Reshaping a nanobody against a Malaciobacter DUF1902 protein

The starting design is a 119-residue nanobody that rests mainly against the helices of its target, a DUF1902 domain-containing protein from Malaciobacter.

Target sequence, possibly a single domain of the protein: MIIFEATIKENGIGGWFLELKDTTSQRVENCEDLKEFSETIEKMGLDYGGHVDEVKWIVDENVPQKHIVEVKEQMAKIQKELFNDSND

Starting nanobody: EVKLVESGGGLVQPGGSLRLSCAASGFTFGLDGMGWYRQTPGKQRDLVADILALDYIDYGDSVKGRFTISRDNTKNTVYLQMNSLKPEDTAVYYCARLVGLFGTGEVYWGQGTQVTVSS

A model of the two together, with the target as the first chain:
């Protein structure tokens, strides 16, 4: 199974970022926002021909609820748009 | 090839319960987007429930408090527990799965399972 871990972390200046880890190769990339995360996870997934079995979400210690909510809502917006577009 | 197989539909009396299951097989990405939609003739498919990244769950207004979506990622399966069924819940229920990564993500739809709530 190919598993990536996406960890929500504090960036040290009042914001958040996403740490993306390939648990097979131990490769780690830091992503400043969801645009960069999307580009990075796609690129890393190509190492396996697009065969990524799971993206495991992790919240780092001491991440404020505000930042967790921001990530959840931004992710949901992206995913809902994909569902809505296919509903045609 | 990605295949989604719905099961658990059928005929039930008002006030009854059904549990729908949707198992995915074939090539799948590990995106966390799964959902249930329903359709009556002549209308678009309406959201019933989805479970998205970071366990973000959303329900259609008419089913809140009566339906519960859940998933088992180890079985690549999403479930819909439907309680207190009403005739208005009669529809074809479709499973949907987000497959692929954000930039190349696609939604796959099952063939649907009929749910009929009638006396």
């Amino acid at each position: 199974m190919i598993i990536f871990e996406a960890t929500i972390k504090e960036n040290g200046i009042g914001g958040w970022f996403l740490e993306l880890k390939d648990t097979t190769s131990q490769r780690v990339e830091n992503c400043e926002d969801l645009k960069e995360f999307s580009e990075t996870i796609e690129k890393m997934g190509l190492d396996y021909g697009g065969h990524v079995d799971e993206v495991k979400w992790i919240v780092d210690e001491n991440v404020p609820q505000k930042h967790i909510v921001e990530v959840k809502e931004q992710m949901a917006k992206i995913q809902k748009e994909l569902f809505n577009d296919s509903n045609d | 090839e990605v295949k989604l197989v719905e099961s658990g539909g059928g005929l039930v009396q008002p006030g009854g319960s059904l549990r729908l299951s949707c198992a995915a097989s074939g090539f799948t990405f590990g995106l966390d987007g799964m959902g249930w939609y329903r359709q009556t003739p002549g209308k678009q498919r309406d959201l019933v429930a989805d479970i998205l990244a970071l366990d973000y769950i959303d329900y259609g207004d008419s089913v809140k408090g009566r339906f519960t979506i859940s998933r088992d990622n180890t079985k690549n399966t999403v479930y819909l527990q439907m309680n207190s069924l009403k005739p208005e819940d009669t529809a074809v229920y479709y499973c949907a799965r987000l497959v692929g990564l954000f930039g190349t993500g696609e939604v796959y739809w099952g063939q649907g399972t009929q749910v009929t709530v009638s006396s």

Residues are numbered sequentially along each chain, without an antibody numbering scheme. The binder's CDR2 loop lies along the target helix from V71 to F83 and reaches target W57. CDR3 spans that helix and another carrying target F37, S38 and E42, while framework residues meet target F83, S86 and N87. All structures and effects on binding here are a prediction model's estimates, presumably reasonable but never measured.

1. What does G33->W + L54->K do, when G33 in CDR1 grazes target Q79 and F83, and L54 in CDR2 lies against target W57, V71 and K72? The variant is predicted to weaken binding greatly and is dropped. It has no reliable placement to inspect, but tryptophan may be too large for the gap, and lysine brings charge to a largely nonpolar patch.

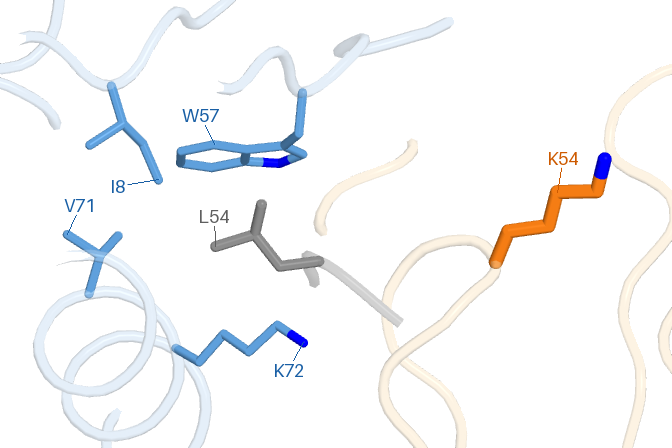
L54->K, laid onto the earlier pose near target W57, V71 and K72, with the old side chain gray, the new one orange and target residues blue. Throughout, dashed lines are the polar contacts of just the one model drawn; the text follows the consensus of the predictions, so the two can differ.

2. Binder F27, in CDR1, has no lasting contact with the target, so what follows from F27->Y? Predicted binding is essentially unchanged, and the starting design stays. The tyrosine reaches target G50 and H51, and binder T104 gains a hydrogen bond to target E42. Added contacts alone do not guarantee a better design.

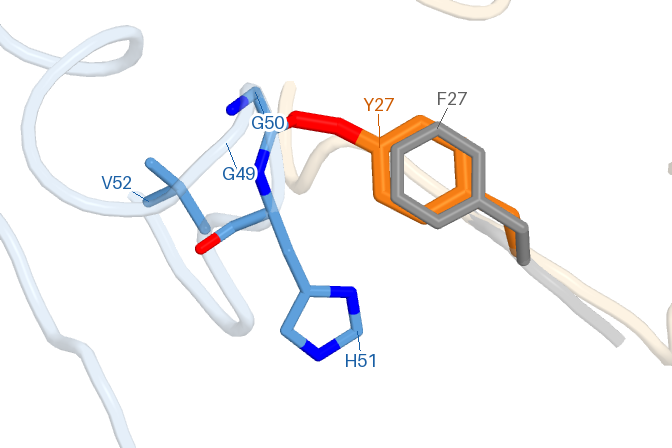
F27->Y beside target G49, G50, H51 and V52.

3. How does G33->D fare alone, replacing the glycine that skims target Q79 and F83? It is predicted to be severely damaging and is discarded. No dependable complex emerges, and here a single mutation is responsible. The position probably lacks room for a side chain, especially a charged one next to an aromatic ring.

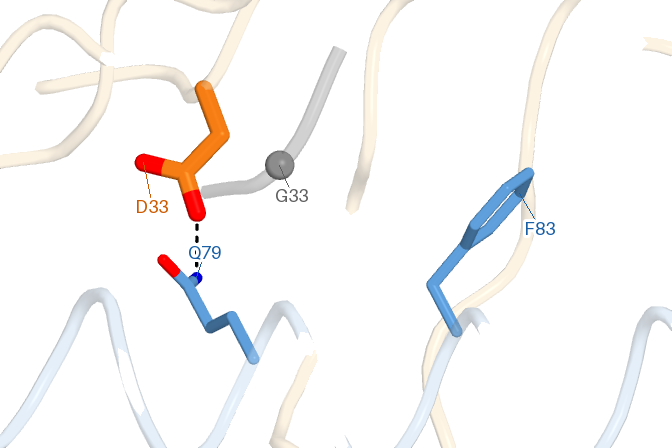
G33->D with target Q79 and F83.

4. In the binder, G30 brushes target D53 and V55, L52 covers target A76, Q79, K80 and F83, and L98 meets target Q79, L82 and F83. What comes of G30->V + L52->T + L98->A? The combination is predicted to be tolerated, without a gain, and is not kept. Valine reaches target E54 and V55, threonine sits on target M75 and A76, and alanine retains only target F83. Backbone hydrogen bonds to target Q79 rearrange, so gains may be offsetting losses.

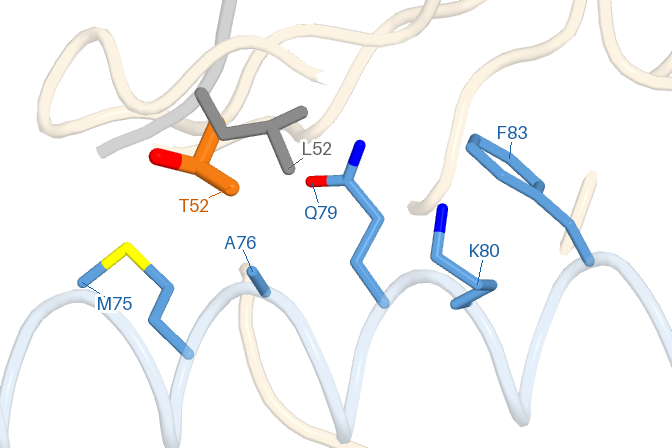
L52->T among target M75, A76, Q79, K80 and F83.

5. What about F29->S + A53->V, where F29 lightly touches target G50, V52 and D53, and A53 rests on target M75 with a backbone hydrogen bond to target Q79? This pair is predicted to strengthen binding and becomes the best design so far. Valine keeps alanine's contacts and adds packing against target W57 and Q79, while serine stays peripheral. Fuller occupation of a hydrophobic hollow is a plausible reason, although neither mutation is tested alone.

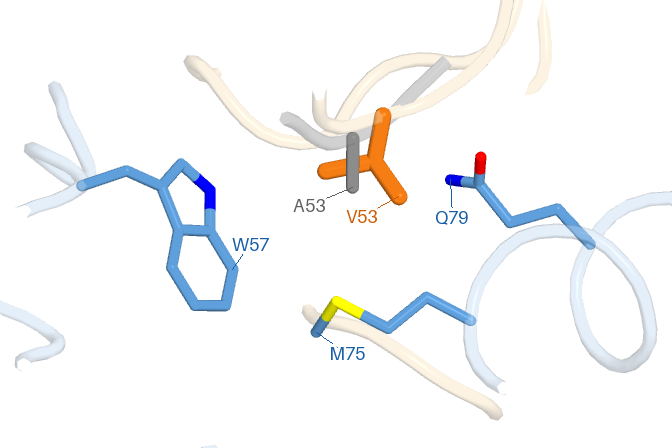
A53->V with target W57, M75 and Q79.

6. On this new background, binder G30 grazes target E54 and V55, and binder L98 still lies against target Q79, L82 and F83. Where does G30->V + L98->A lead? It is predicted to weaken binding and is set aside. Valine makes only glancing contacts, alanine gives up target Q79 and L82, and binder V53 leaves target W57. Lost packing may be the cost, though both mutations appear in the tolerated variant 4, so context seems to matter.

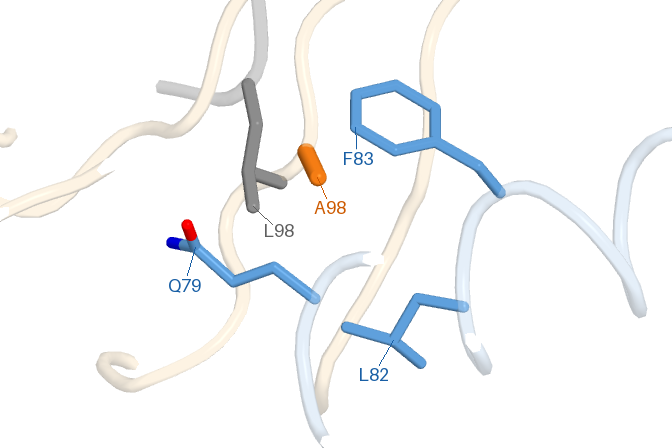
L98->A beside target Q79, L82 and F83.

7. Binder I57 makes no steady contact, while in CDR3, G103 skims target S38 and L82 and T104 skims target E42. What is the effect of I57->T + G103->R + T104->S? The three together are predicted to be advantageous and are carried forward. Binder residues 102, 103 and 104 now all make backbone hydrogen bonds to target E42, and serine adds a further hydrogen bond. Binder D32 gains a backbone hydrogen bond to target Q79, while T57 stays off the target. The network around the glutamate probably helps, but no single mutation can claim the credit.

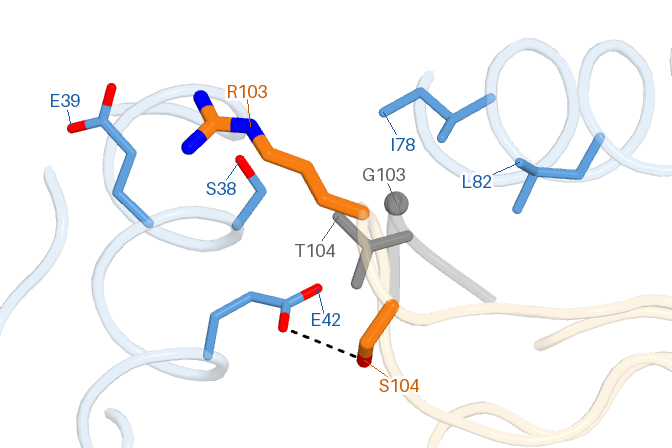
T104->S and G103->R near target S38, E39, E42, I78 and L82.

8. Binder G30 now pairs backbone to backbone with target V52, binder D50 forms a salt bridge with target K80, and binder Y56 lies on target K72, A76 and K80. How does the interface respond to G30->W + D50->Q + Y56->F? Binding is predicted to weaken sharply, and the variant is rejected. With no trustworthy pose, the cause is uncertain: tryptophan may obstruct the backbone pairing, and neutral glutamine cannot keep the salt bridge.

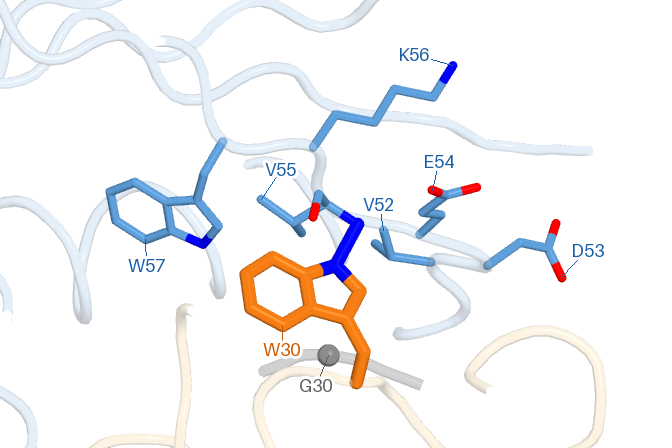
G30->W alongside target residues V52 through W57.

9. Binder F102 sits among target F37, S38, I41, M75 and I78, with a backbone hydrogen bond to target E42. What happens with F102->L? The mutation is predicted to strengthen binding, giving a new best design so far. Leucine keeps all those contacts except target I41. The contacts do not explain the gain, though a smaller, more flexible hydrophobic side chain may fit more easily between the helices.

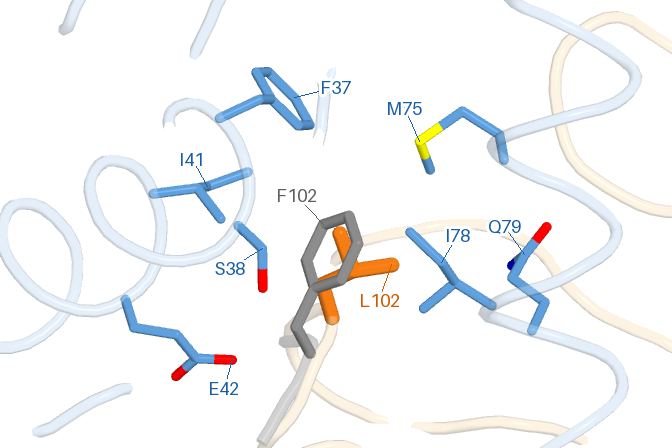
F102->L among target F37, S38, I41, E42, M75 and I78.

10. What should we expect from L31->F + V99->I + R103->G, given that L31 rests on target V55 and W57, V99 has no stable contact, and R103 engages target E42? This variant is predicted to be highly damaging and goes no further. Phenylalanine adds contacts with target F37, I41 and Q79, and isoleucine stays out of the interface, but binder residues 102 and 103 lose their hydrogen bonds to target E42. The larger ring may crowd CDR3, or glycine may loosen the loop.

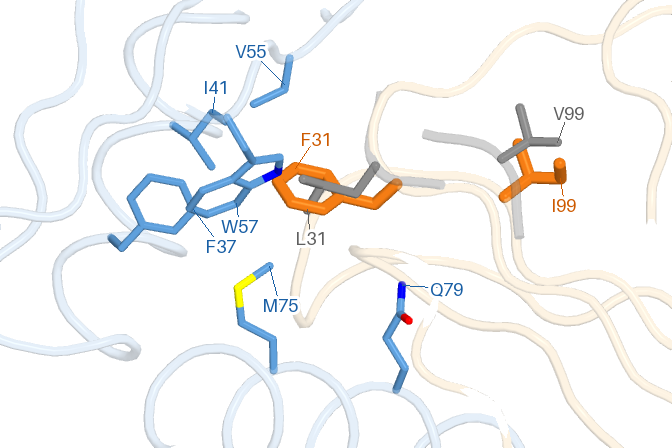
L31->F and V99->I with target F37, I41, V55, W57 and Q79.

11. Binder G33 still grazes target Q79 and F83, L101 lies against target I41, E42 and V52, and R103 holds target E42. How does G33->D + L101->F + R103->K turn out? It is predicted to weaken binding greatly and is not adopted. No convincing pose results. G33->D alone has the same effect in variant 3, so we learn little about its companions.

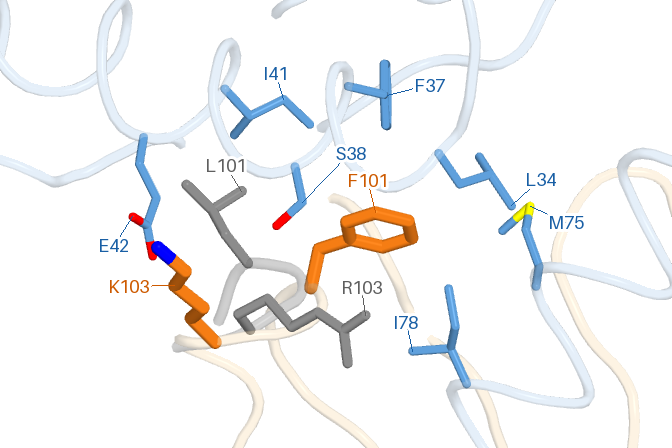
L101->F and R103->K near target F37, S38, I41 and E42.

12. What does D32->K + L54->I bring, when D32 has a backbone hydrogen bond to target Q79, and L54 touches target W57 and K72, with a backbone hydrogen bond to the latter? The pair is predicted to be very damaging, leaving the best design so far in place. The binder cannot be placed with confidence. Reversing a charge may disturb CDR1, and isoleucine, which branches nearer the backbone, may not fit where leucine does.

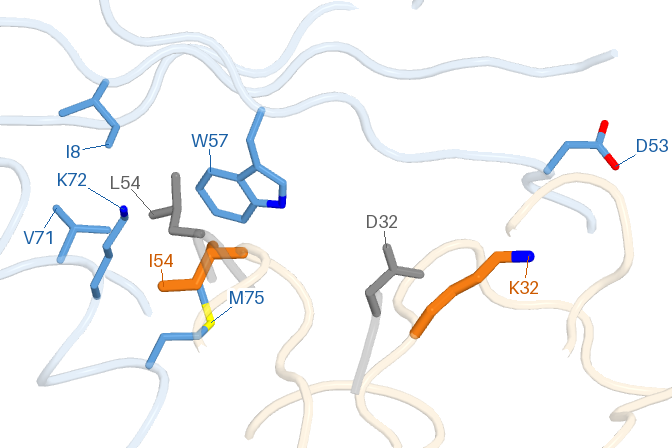
L54->I and D32->K with target D53, W57, V71, K72 and M75.

13. Binder L52 covers target A76, Q79 and K80, L102 sits among target F37, S38, M75 and I78, and R103 contacts target E42. What follows from L52->M + L102->R + R103->H? Predicted binding weakens by a wide margin, and none of the three is kept. Methionine preserves leucine's contacts and histidine keeps the backbone hydrogen bond, but R102 only brushes target E42 and L82. The likeliest problem is that a charged arginine gives up the hydrophobic groove.

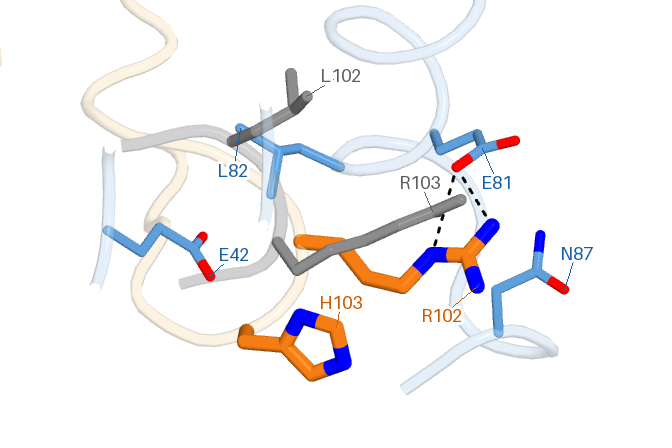
L102->R and R103->H, with the old binder laid onto the new pose, near target E42, E81, L82 and N87.

14. How does R97->N + R103->Y + S104->L compare, where R97 skims target F83 and both R103 and S104 hydrogen-bond to target E42? It is predicted to be strongly damaging and is dropped. Asparagine still skims target F83, tyrosine lies against target K35, S38 and I78, and leucine merely rests on target E42. Binder residues 102 to 104 all lose their hydrogen bonds to that glutamate, suggesting that packing is a poor substitute for polar partners here.

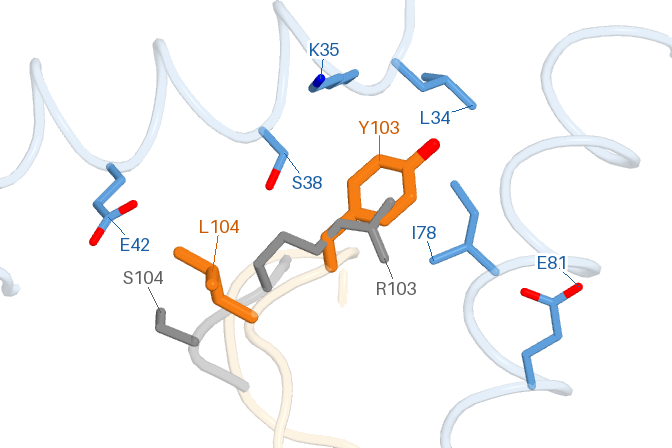
R103->Y and S104->L near target K35, S38, E42 and I78.

15. What does L52->T do by itself, replacing the leucine on target A76, Q79 and K80? It is predicted to weaken binding substantially, so leucine stays. Threonine shifts to target M75 and A76, and binder V53 and L54 lose their backbone hydrogen bonds to target Q79 and K72. The short polar side chain appears to reseat CDR2. Variant 4 tolerates a similar shift, so the cost probably depends on the surrounding sequence.

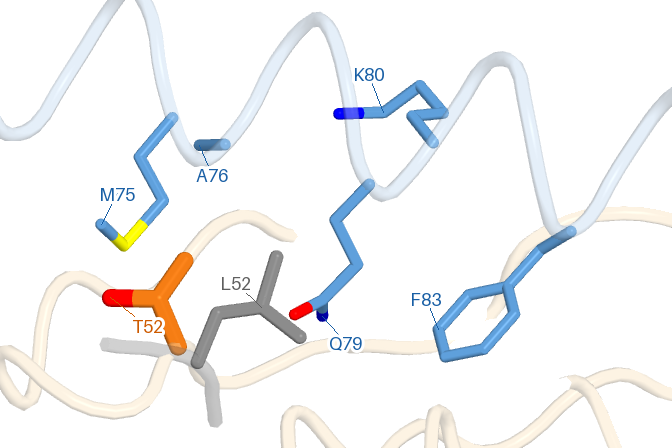
L52->T beside target M75, A76, Q79, K80 and F83.

16. What about G33->W + L98->S, when G33 grazes target Q79 and F83, and L98 presses on both and on target L82? The variant is predicted to be severely damaging and is discarded. It yields no reliable complex. Crowding at binder position 33 and lost hydrophobic contact at 98 are both plausible, and cannot be separated here.

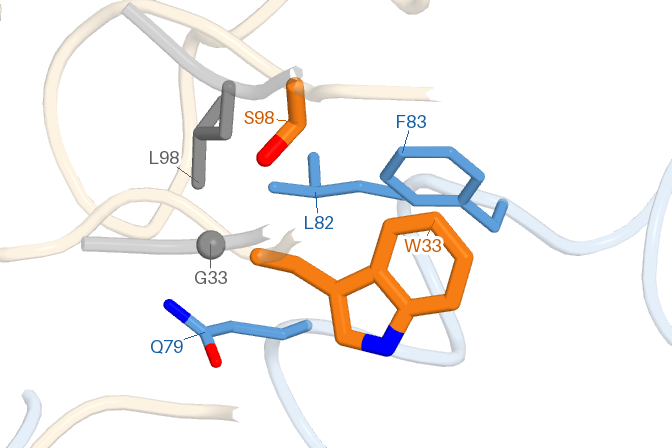
L98->S and G33->W with target Q79, L82 and F83.

The best design overall is variant 9, which carries F29->S + A53->V + I57->T + F102->L + G103->R + T104->S. It is predicted to bind far better than the starting design, with a confidently modelled interface.

Final nanobody: EVKLVESGGGLVQPGGSLRLSCAASGFTSGLDGMGWYRQTPGKQRDLVADILVLDYTDYGDSVKGRFTISRDNTKNTVYLQMNSLKPEDTAVYYCARLVGLLRSGEVYWGQGTQVTVSS

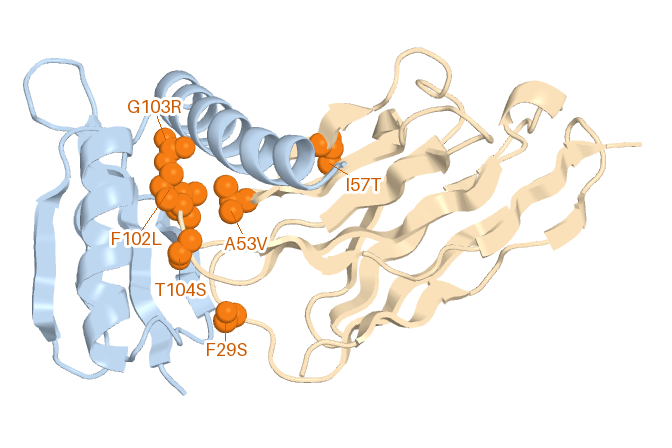
The whole final complex, with the target pale blue, the binder pale orange and side chains that differ from the start as orange spheres.

For this target, the predictions favor medium-sized aliphatic side chains at the center of the interface. Binder L52, V53 and L54 follow the helix from target K72 to K80 and reach target W57, which binder L31 also touches. Binder L102 fills the groove lined by target F37, M75 and I78, while binder L98 and V107 cover target L82 and F83.

Around that core, they favor well-placed polar partners: a CDR3 turn with R103 and S104 that hydrogen-bonds to target E42, backbone hydrogen bonds from binder D32 and V53 to target Q79, and acidic binder D50 and D58 beside target K80. They argue most directly against replacing binder G33 with aspartate or, in the improved design, L52 with threonine. Less directly, from combined mutations, they discourage great bulk at binder positions 30 and 33, charge at 54 and 102, and trading the hydrogen bonds around target E42 for extra packing.